# A nanobody at the surface of a bacterial ASCH domain

Our target is an ASCH domain-containing protein from bacteria: MRVMRIRRPSYDAIMAGQKTLEVRVGYDHIKRYQGGEVIQLETSGASATLRIKAIRTYANFEEMLAVEEWQKIAPDAGDASTALRLIREIYPPEKEALGVYVFEVEPVTD

Our starting binder is a nanobody of 114 residues: QVQLVESGGGLVQAGGSLRLSCAASGSVSSNAPTGWYRQAPGKQRELVAAINSDGFTNYADSVKGRFTLSRDNAKNTVYLQMNSLKPEDTAVYYCNVRGRGSYWGQGTQVTVSS

This is the structural model for those sequences.
Amino acid sequence: MRVMRIRRPSYDAIMAGQKTLEVRVGYDHIKRYQGGEVIQLETSGASATLRIKAIRTYANFEEMLAVEEWQKIAPDAGDASTALRLIREIYPPEKEALGVYVFEVEPVTD
Amino acid sequence: QVQLVESGGGLVQAGGSLRLSCAASGSVSSNAPTGWYRQAPGKQRELVAAINSDGFTNYADSVKGRFTLSRDNAKNTVYLQMNSLKPEDTAVYYCNVRGRGSYWGQGTQVTVSS
């Protein structure tokens, strides 16, 4: 079972059902995930089991946000432009250029 | 693996209507985000309308109120109803489905005569 590490606020938003989309850039290890795969989501002091419902790719964050709901990516951002700015603080332009991967996820309770 | 079949284009007079269809087959989710894009000669391809996995729709400002996007999950088909067509809507219209890759149809010509 692959392990995905995440920051605690995003972990909590996923487990609360507010965040259903996790955004990554095209590092080699990110490209190995598959749709339907069950993974372990880990943060400091907690872990949970998720199912990857789907994986979608985009050339950049703006293309992604034209199609995906920013509320499901960053529920506390307040608007789409803030969500974009927050994502670009994590991933500078050279990392965005690796390609954008959207993981649609859900907790596995059983 | 994914095949897209677009249909419904053609020649129509200004003020008329057309309905475009995009039928997807192969390894694609029935709720995969799907969009219609258009490209006029000498212009860049632009987004017209998109529907996401939750059914939320987004429209370009130039088509709001005139175009309606809908999805029939049982047929794995997305429809673009285009009303009150204008000559500036003339373009090749492309269906795009988002999955592990970006999948494009071959395009369907829409021509609006004045």

We number residues sequentially along each chain, not by an antibody scheme. The site includes a target strand from Ile55 to Tyr58, helical residues from Glu63 to Val67, and a loop bearing Glu68 and Glu69. The binder's CDR3 runs along the strand, CDR2 faces the helix and loop, and Pro33 of CDR1 rests on target Arg56 and Val67.

Every structure and every effect here comes from a computer prediction, with nothing measured. We compare each step with the baseline, the best design up to that point.

## CDR2 and the end of CDR3

We begin with D54Y in CDR2, where the binder's Asp54 sits close to the like charge of target Glu69. The result is a large predicted loss. The model cannot place this variant with confidence, so we have no contacts to explain it, and we keep the aspartate.

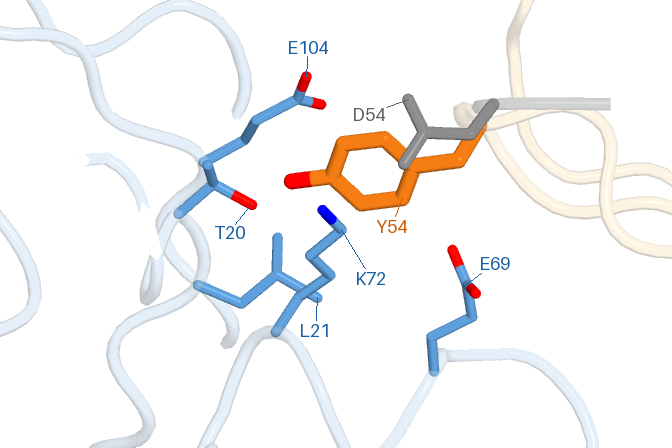
D54Y is laid onto the earlier pose near target Thr20, Glu69 and Lys72, with the old side chain gray, the new one orange and the target's residues blue. Dashes in these pictures mark polar contacts in a single prediction; some don't hold up in repeat predictions, and the text doesn't count them.

Next comes G101D in CDR3, at a glycine that only grazes target Thr57. Predicted affinity increases, and Asp101 joins the baseline. It makes no lasting target contact, and binder Arg100 stops packing against target Ile55, so the contacts do not explain the gain.

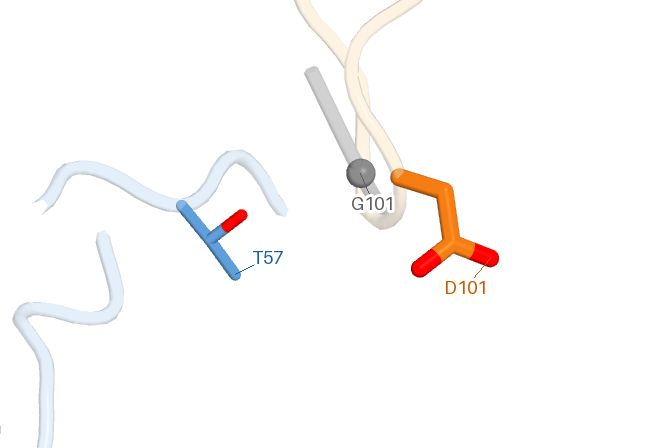
G101D is shown beside target Thr57.

Now we pair N52S with N58E in CDR2. Binder Asn52 lightly touches target Val67 and Glu69, while Asn58 hydrogen bonds to the Val67 backbone. Predicted affinity falls sharply, and no reliable pose emerges. A glutamate may be unwelcome near backbone carbonyls and an acidic loop, but we cannot separate the two changes.

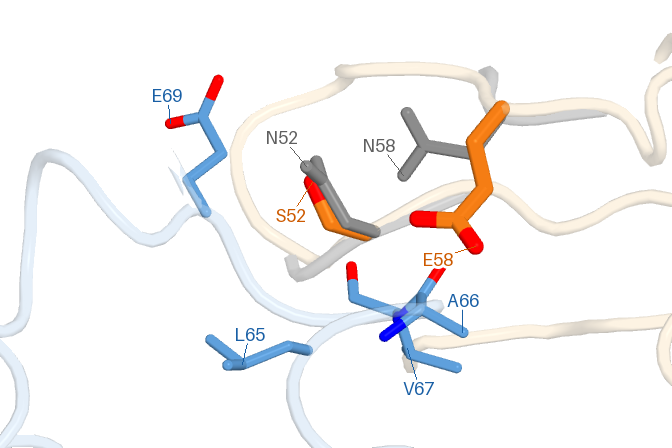
N52S and N58E are laid onto the earlier pose near target Leu65, Ala66, Val67 and Glu69.

We return to D54Y, now with Asp101 present and Asp54 still near target Glu69. Again we see a large predicted loss. The tyrosine hydrogen bonds to target Thr20 and lies against Lys72, contacts that look useful and leave the loss unexplained.

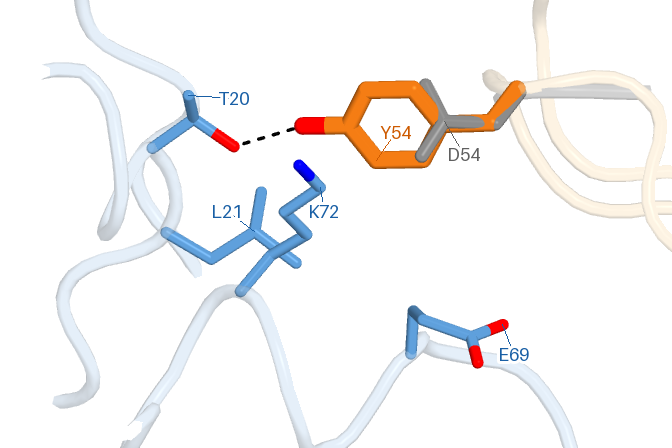
D54Y is shown with target Thr20, Leu21, Glu69 and Lys72.

## Along the target's strand

This step combines N31K in CDR1 with R100W in CDR3. Binder Asn31 has no stable contact, whereas Arg100 hydrogen bonds to the backbone of target Lys31, Tyr33, Ile55 and Thr57. The pair brings a large predicted loss. The new lysine finds no partner, and Trp100 merely leans on target Gln34. Losing the arginine's hydrogen bonds is the likely cause, though that change is not tested alone.

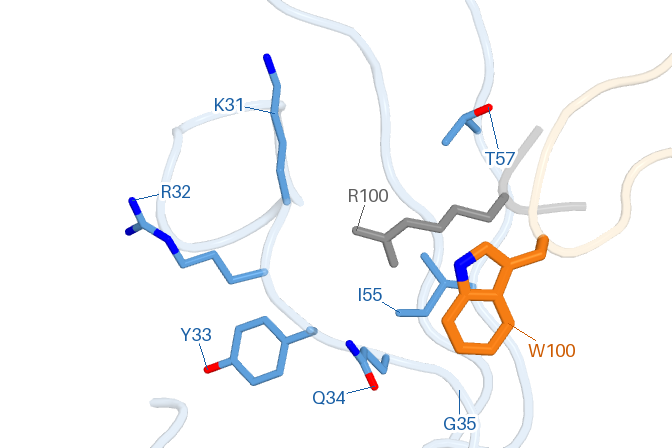
R100W is shown among target Lys31, Tyr33, Gln34, Ile55 and Thr57.

With S53I, we alter a CDR2 serine that brushes target Arg56 and Glu104. Predicted affinity decreases. Isoleucine makes the same faint contacts, so perhaps its greasy bulk is a poor match for these charged neighbors.

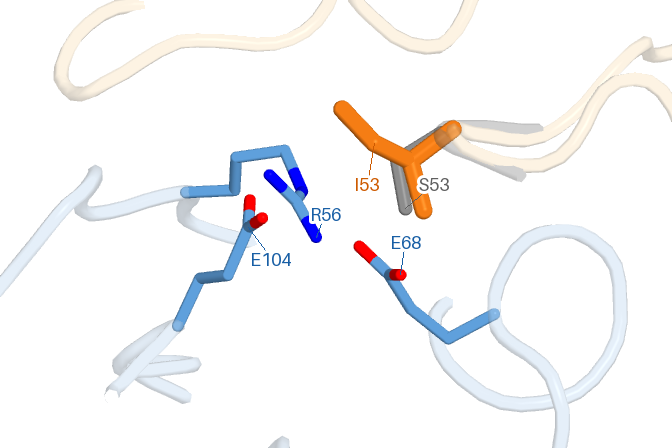
S53I is shown near target Arg56, Glu68 and Glu104.

Back in CDR3, we try R98S. Binder Arg98 packs against target Arg56, Tyr58 and Glu63, hydrogen bonds to the Thr57 backbone, and forms a salt bridge with Glu63. The predicted loss is large. Serine retains only the Tyr58 contact, although binder Arg45 takes up Glu63 and Gly99 adds a bond to Thr57. These apparently cannot replace a long side chain that supplies packing, charge and hydrogen bonding together.

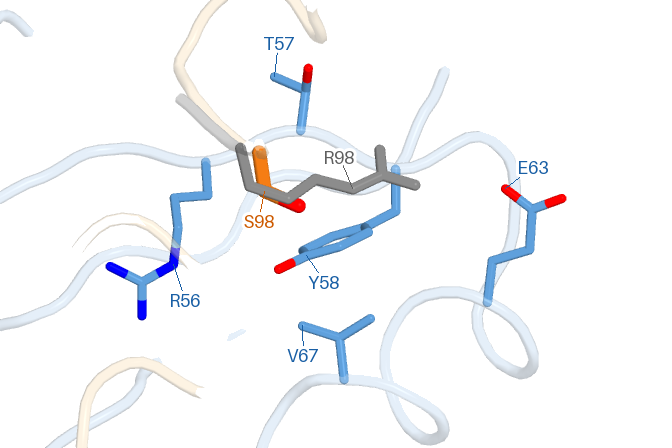
R98S is shown with target Arg56, Thr57, Tyr58 and Glu63.

Next door, we make G99R and R100P together. Binder Gly99 pairs backbone to backbone with target Thr57. Arg100 does the same with Ile55, alongside its bonds to Lys31, Tyr33 and Thr57. Predicted affinity drops steeply, and the model finds no trustworthy pose. Proline has no backbone NH to donate, and an arginine at 99 may crowd the strand, so either could break the pairing.

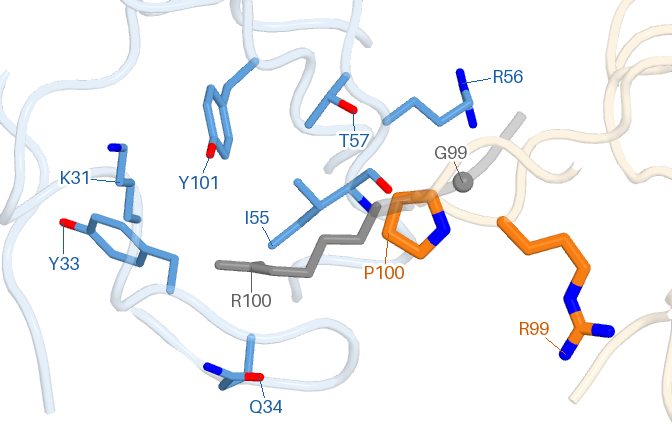
G99R and R100P are laid onto the earlier pose near target Lys31, Tyr33, Ile55 and Thr57.

## The helix and the neighboring strands

Here we combine N31A, at the CDR1 position without a steady partner, with N58Q, where the binder's asparagine bonds to the backbone of target Val67. Predicted affinity is essentially unchanged, so the baseline stays. Ala31 remains out of contact. Gln58 reaches the backbone of target Leu65, Ala66 and Glu68 and rests on Ala66, while binder Ala50 settles against Val67. Extra contacts do not guarantee a gain.

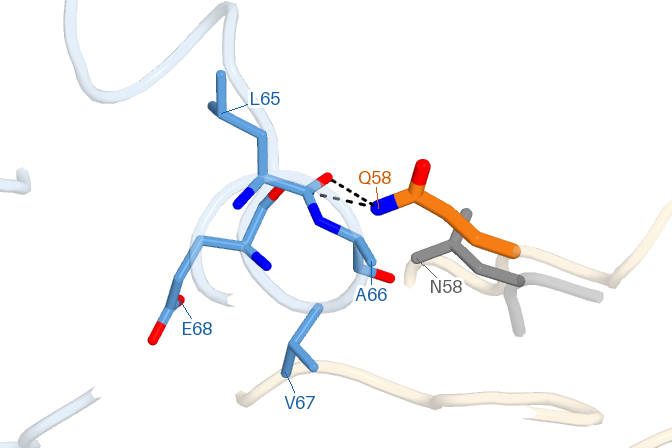
N58Q is shown with target Leu65, Ala66, Val67 and Glu68.

S53R revisits the binder serine that skims target Arg56 and Glu104. This gives a predicted loss. The arginine packs against Glu104 and forms a salt bridge with it, and binder Ala50 again meets Val67. However, the new positive charge also approaches target Lys53, and repulsion or bulk may outweigh the bridge.

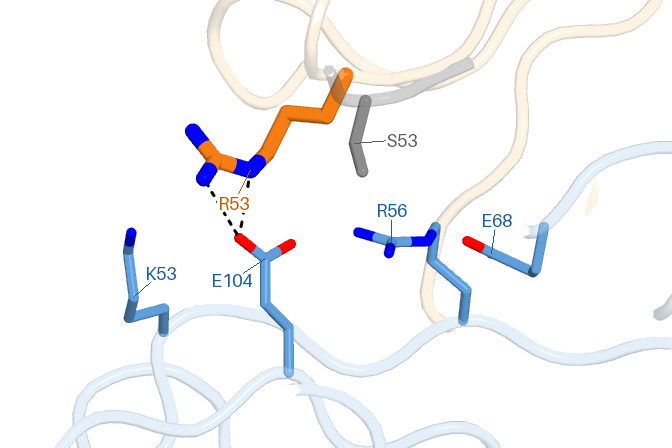
S53R is shown among target Lys53, Arg56, Glu68 and Glu104.

Now we take G99P alone, replacing the binder glycine whose backbone pairs with target Thr57. A large predicted loss follows, with no dependable pose. Proline restricts the backbone and removes its NH, which plausibly prevents CDR3 from lying along the strand.

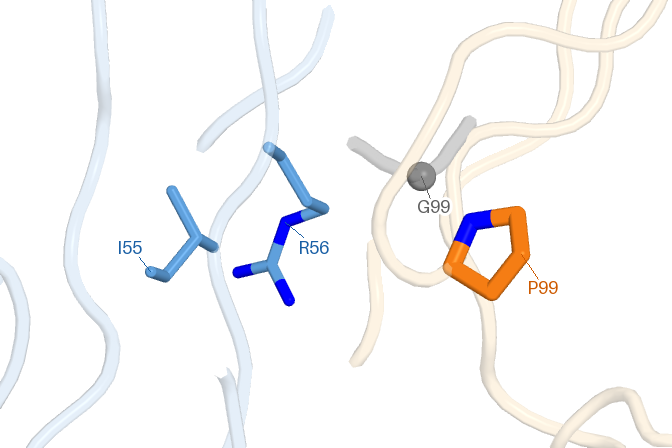
G99P is shown near target Ile55 and Arg56.

Our next step joins A50V and N58K in CDR2. Binder Ala50 hardly reaches target Val67, and Asn58 bonds to that residue's backbone. We get a predicted gain and carry both changes forward. Val50 packs against Val67, while Lys58 bonds to the backbone of Leu65, Ala66 and Glu68 and forms a salt bridge with Glu69.

Elsewhere, binder Asn52 gains hydrogen bonds to the Val67 backbone and Glu69, Asp54 is no longer close to Glu69's charge, and Arg98 loses its packing on Glu63. Lysine's positive tip should suit the carbonyls and acidic loop, and valine adds nonpolar contact, but neither earns the credit alone.

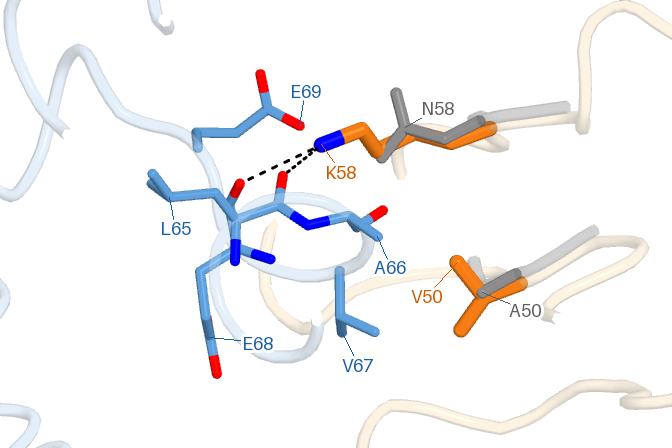
A50V and N58K are shown with target Leu65, Ala66, Val67, Glu68 and Glu69.

Then comes K58Y, replacing the binder lysine that holds those backbone groups and target Glu69. Predicted affinity decreases greatly, and the pose becomes uncertain. A stiff, neutral ring probably cannot reproduce what a flexible, charged side chain does here.

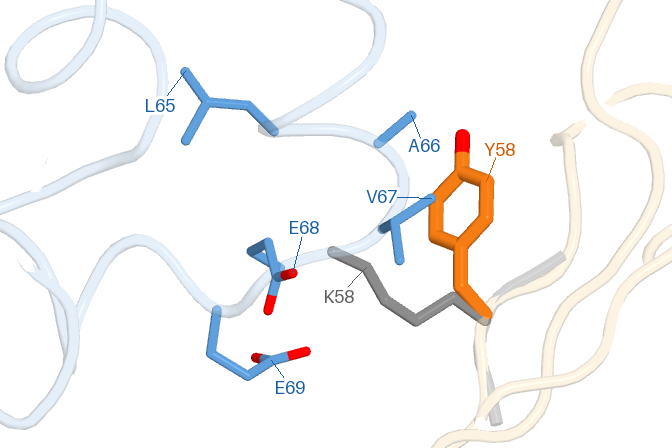
K58Y is laid onto the earlier pose beside target Leu65, Ala66, Glu68 and Glu69.

## The tip of CDR2

We try D54Y on the current baseline, where the binder's Asp54 makes only glancing contact with target Glu69 and Lys72. This time predicted affinity increases, and we keep the tyrosine. It hydrogen bonds to target Thr20 and packs against Leu21, Glu69 and Lys72, while binder Lys58 gives up its bond to Ala66.

Notice that this same change twice gave large predicted losses. Since the last attempt, only Val50 and Lys58 have been added, so they may position CDR2 in a way that lets the ring fit.

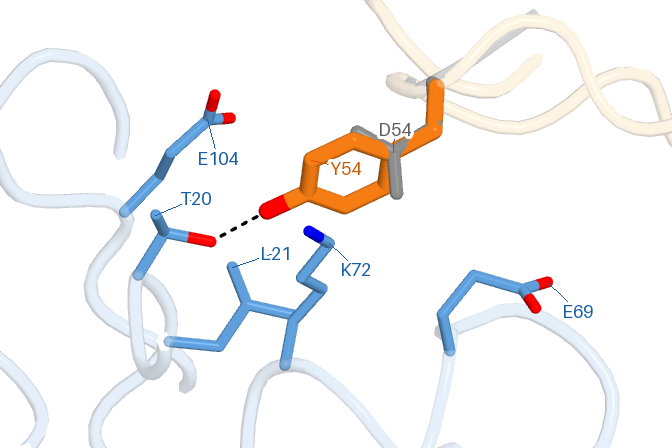
D54Y is shown with target Thr20, Leu21, Glu69 and Lys72.

S53G removes the side chain of binder Ser53, which now hydrogen bonds to target Arg56. The outcome is a predicted loss. Glycine makes no steady contact, and binder Asn52 lets go of Val67. Tyr54 trades its Thr20 bond for bonds to target Lys53 and Glu104, and Arg98 regains packing on Glu63. This rearrangement suggests that glycine loosens the loop.

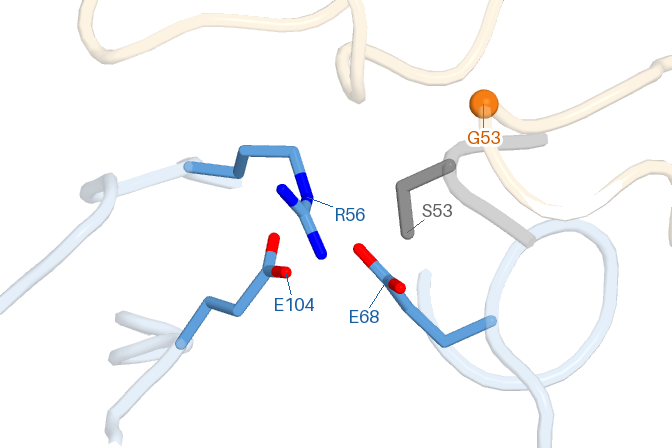
S53G is shown near target Arg56, Glu68 and Glu104.

With S53A, we replace that same serine, bonded to target Arg56, with alanine. Predicted affinity holds about level, and we stay with serine. Alanine only brushes Arg56 and Glu104, while binder Tyr37 gains a hydrogen bond to target Glu63. The serine's bond seems dispensable, and having a small side chain may matter more.

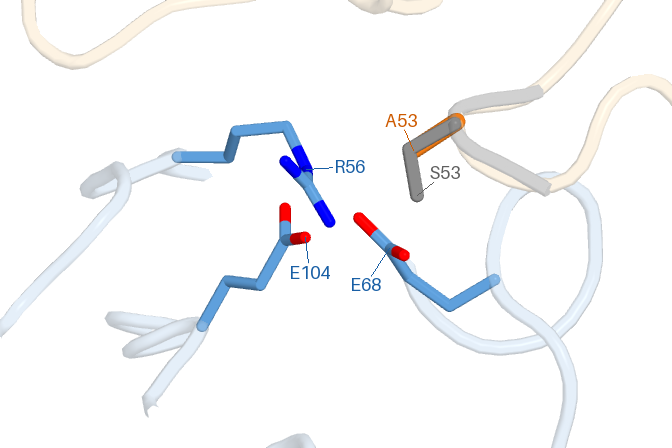
S53A is shown near target Arg56, Glu68 and Glu104.

F56S changes the binder phenylalanine that lies against target Glu69. There is no appreciable predicted change, and the baseline keeps Phe56. Serine hydrogen bonds to Glu69, so a polar contact apparently can stand in for the ring's packing.

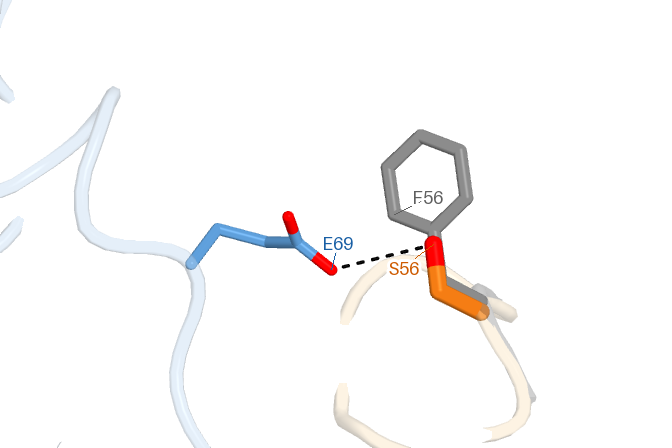
F56S is shown beside target Glu69.

## What this target wants

Our best design carries A50V, D54Y, N58K and G101D: QVQLVESGGGLVQAGGSLRLSCAASGSVSSNAPTGWYRQAPGKQRELVAVINSYGFTKYADSVKGRFTLSRDNAKNTVYLQMNSLKPEDTAVYYCNVRGRDSYWGQGTQVTVSS

Its interface is modelled with confidence, and its predicted gain over the start is large.

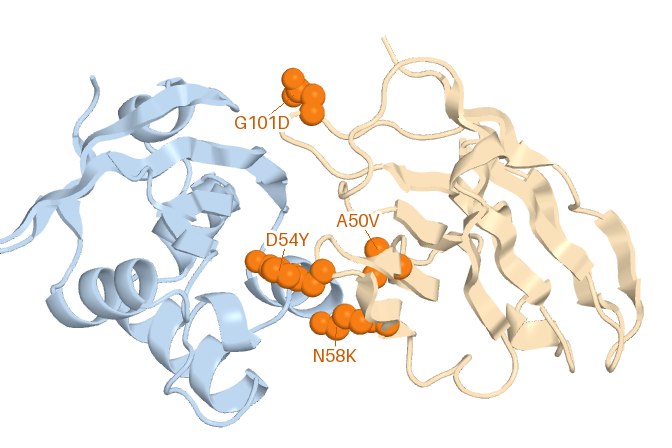
The whole final complex has the target in pale blue and the binder in pale orange, with side chains that differ from the start as orange spheres.

In CDR3, the predictions favor keeping Arg98, Gly99 and Arg100. Arg98 supplies reach and positive charge toward target Glu63, Gly99 pairs with the strand, and Arg100 donates hydrogen bonds to the target's backbone. Avoid shortening Arg98 or putting proline into this stretch. Aspartate is favored over glycine at 101, for reasons the contacts do not reveal.

In CDR2, the predictions favor Val50 and Lys58 together: a nonpolar side chain against target Val67, and a flexible, positive one for the nearby backbone and Glu69. Asn52 adds hydrogen bonds there. Avoid tyrosine at 58, and be wary of glutamate, which is tested only alongside another change. Position 53 prefers serine or alanine to glycine, isoleucine or arginine, while 56 accepts either phenylalanine or serine.

Tyrosine at 54 extends the interface to target Thr20, Leu21 and Lys72, but the predictions favor it only once Val50 and Lys58 are present. A change that costs predicted affinity in one design can be worth another try after its neighbors have changed.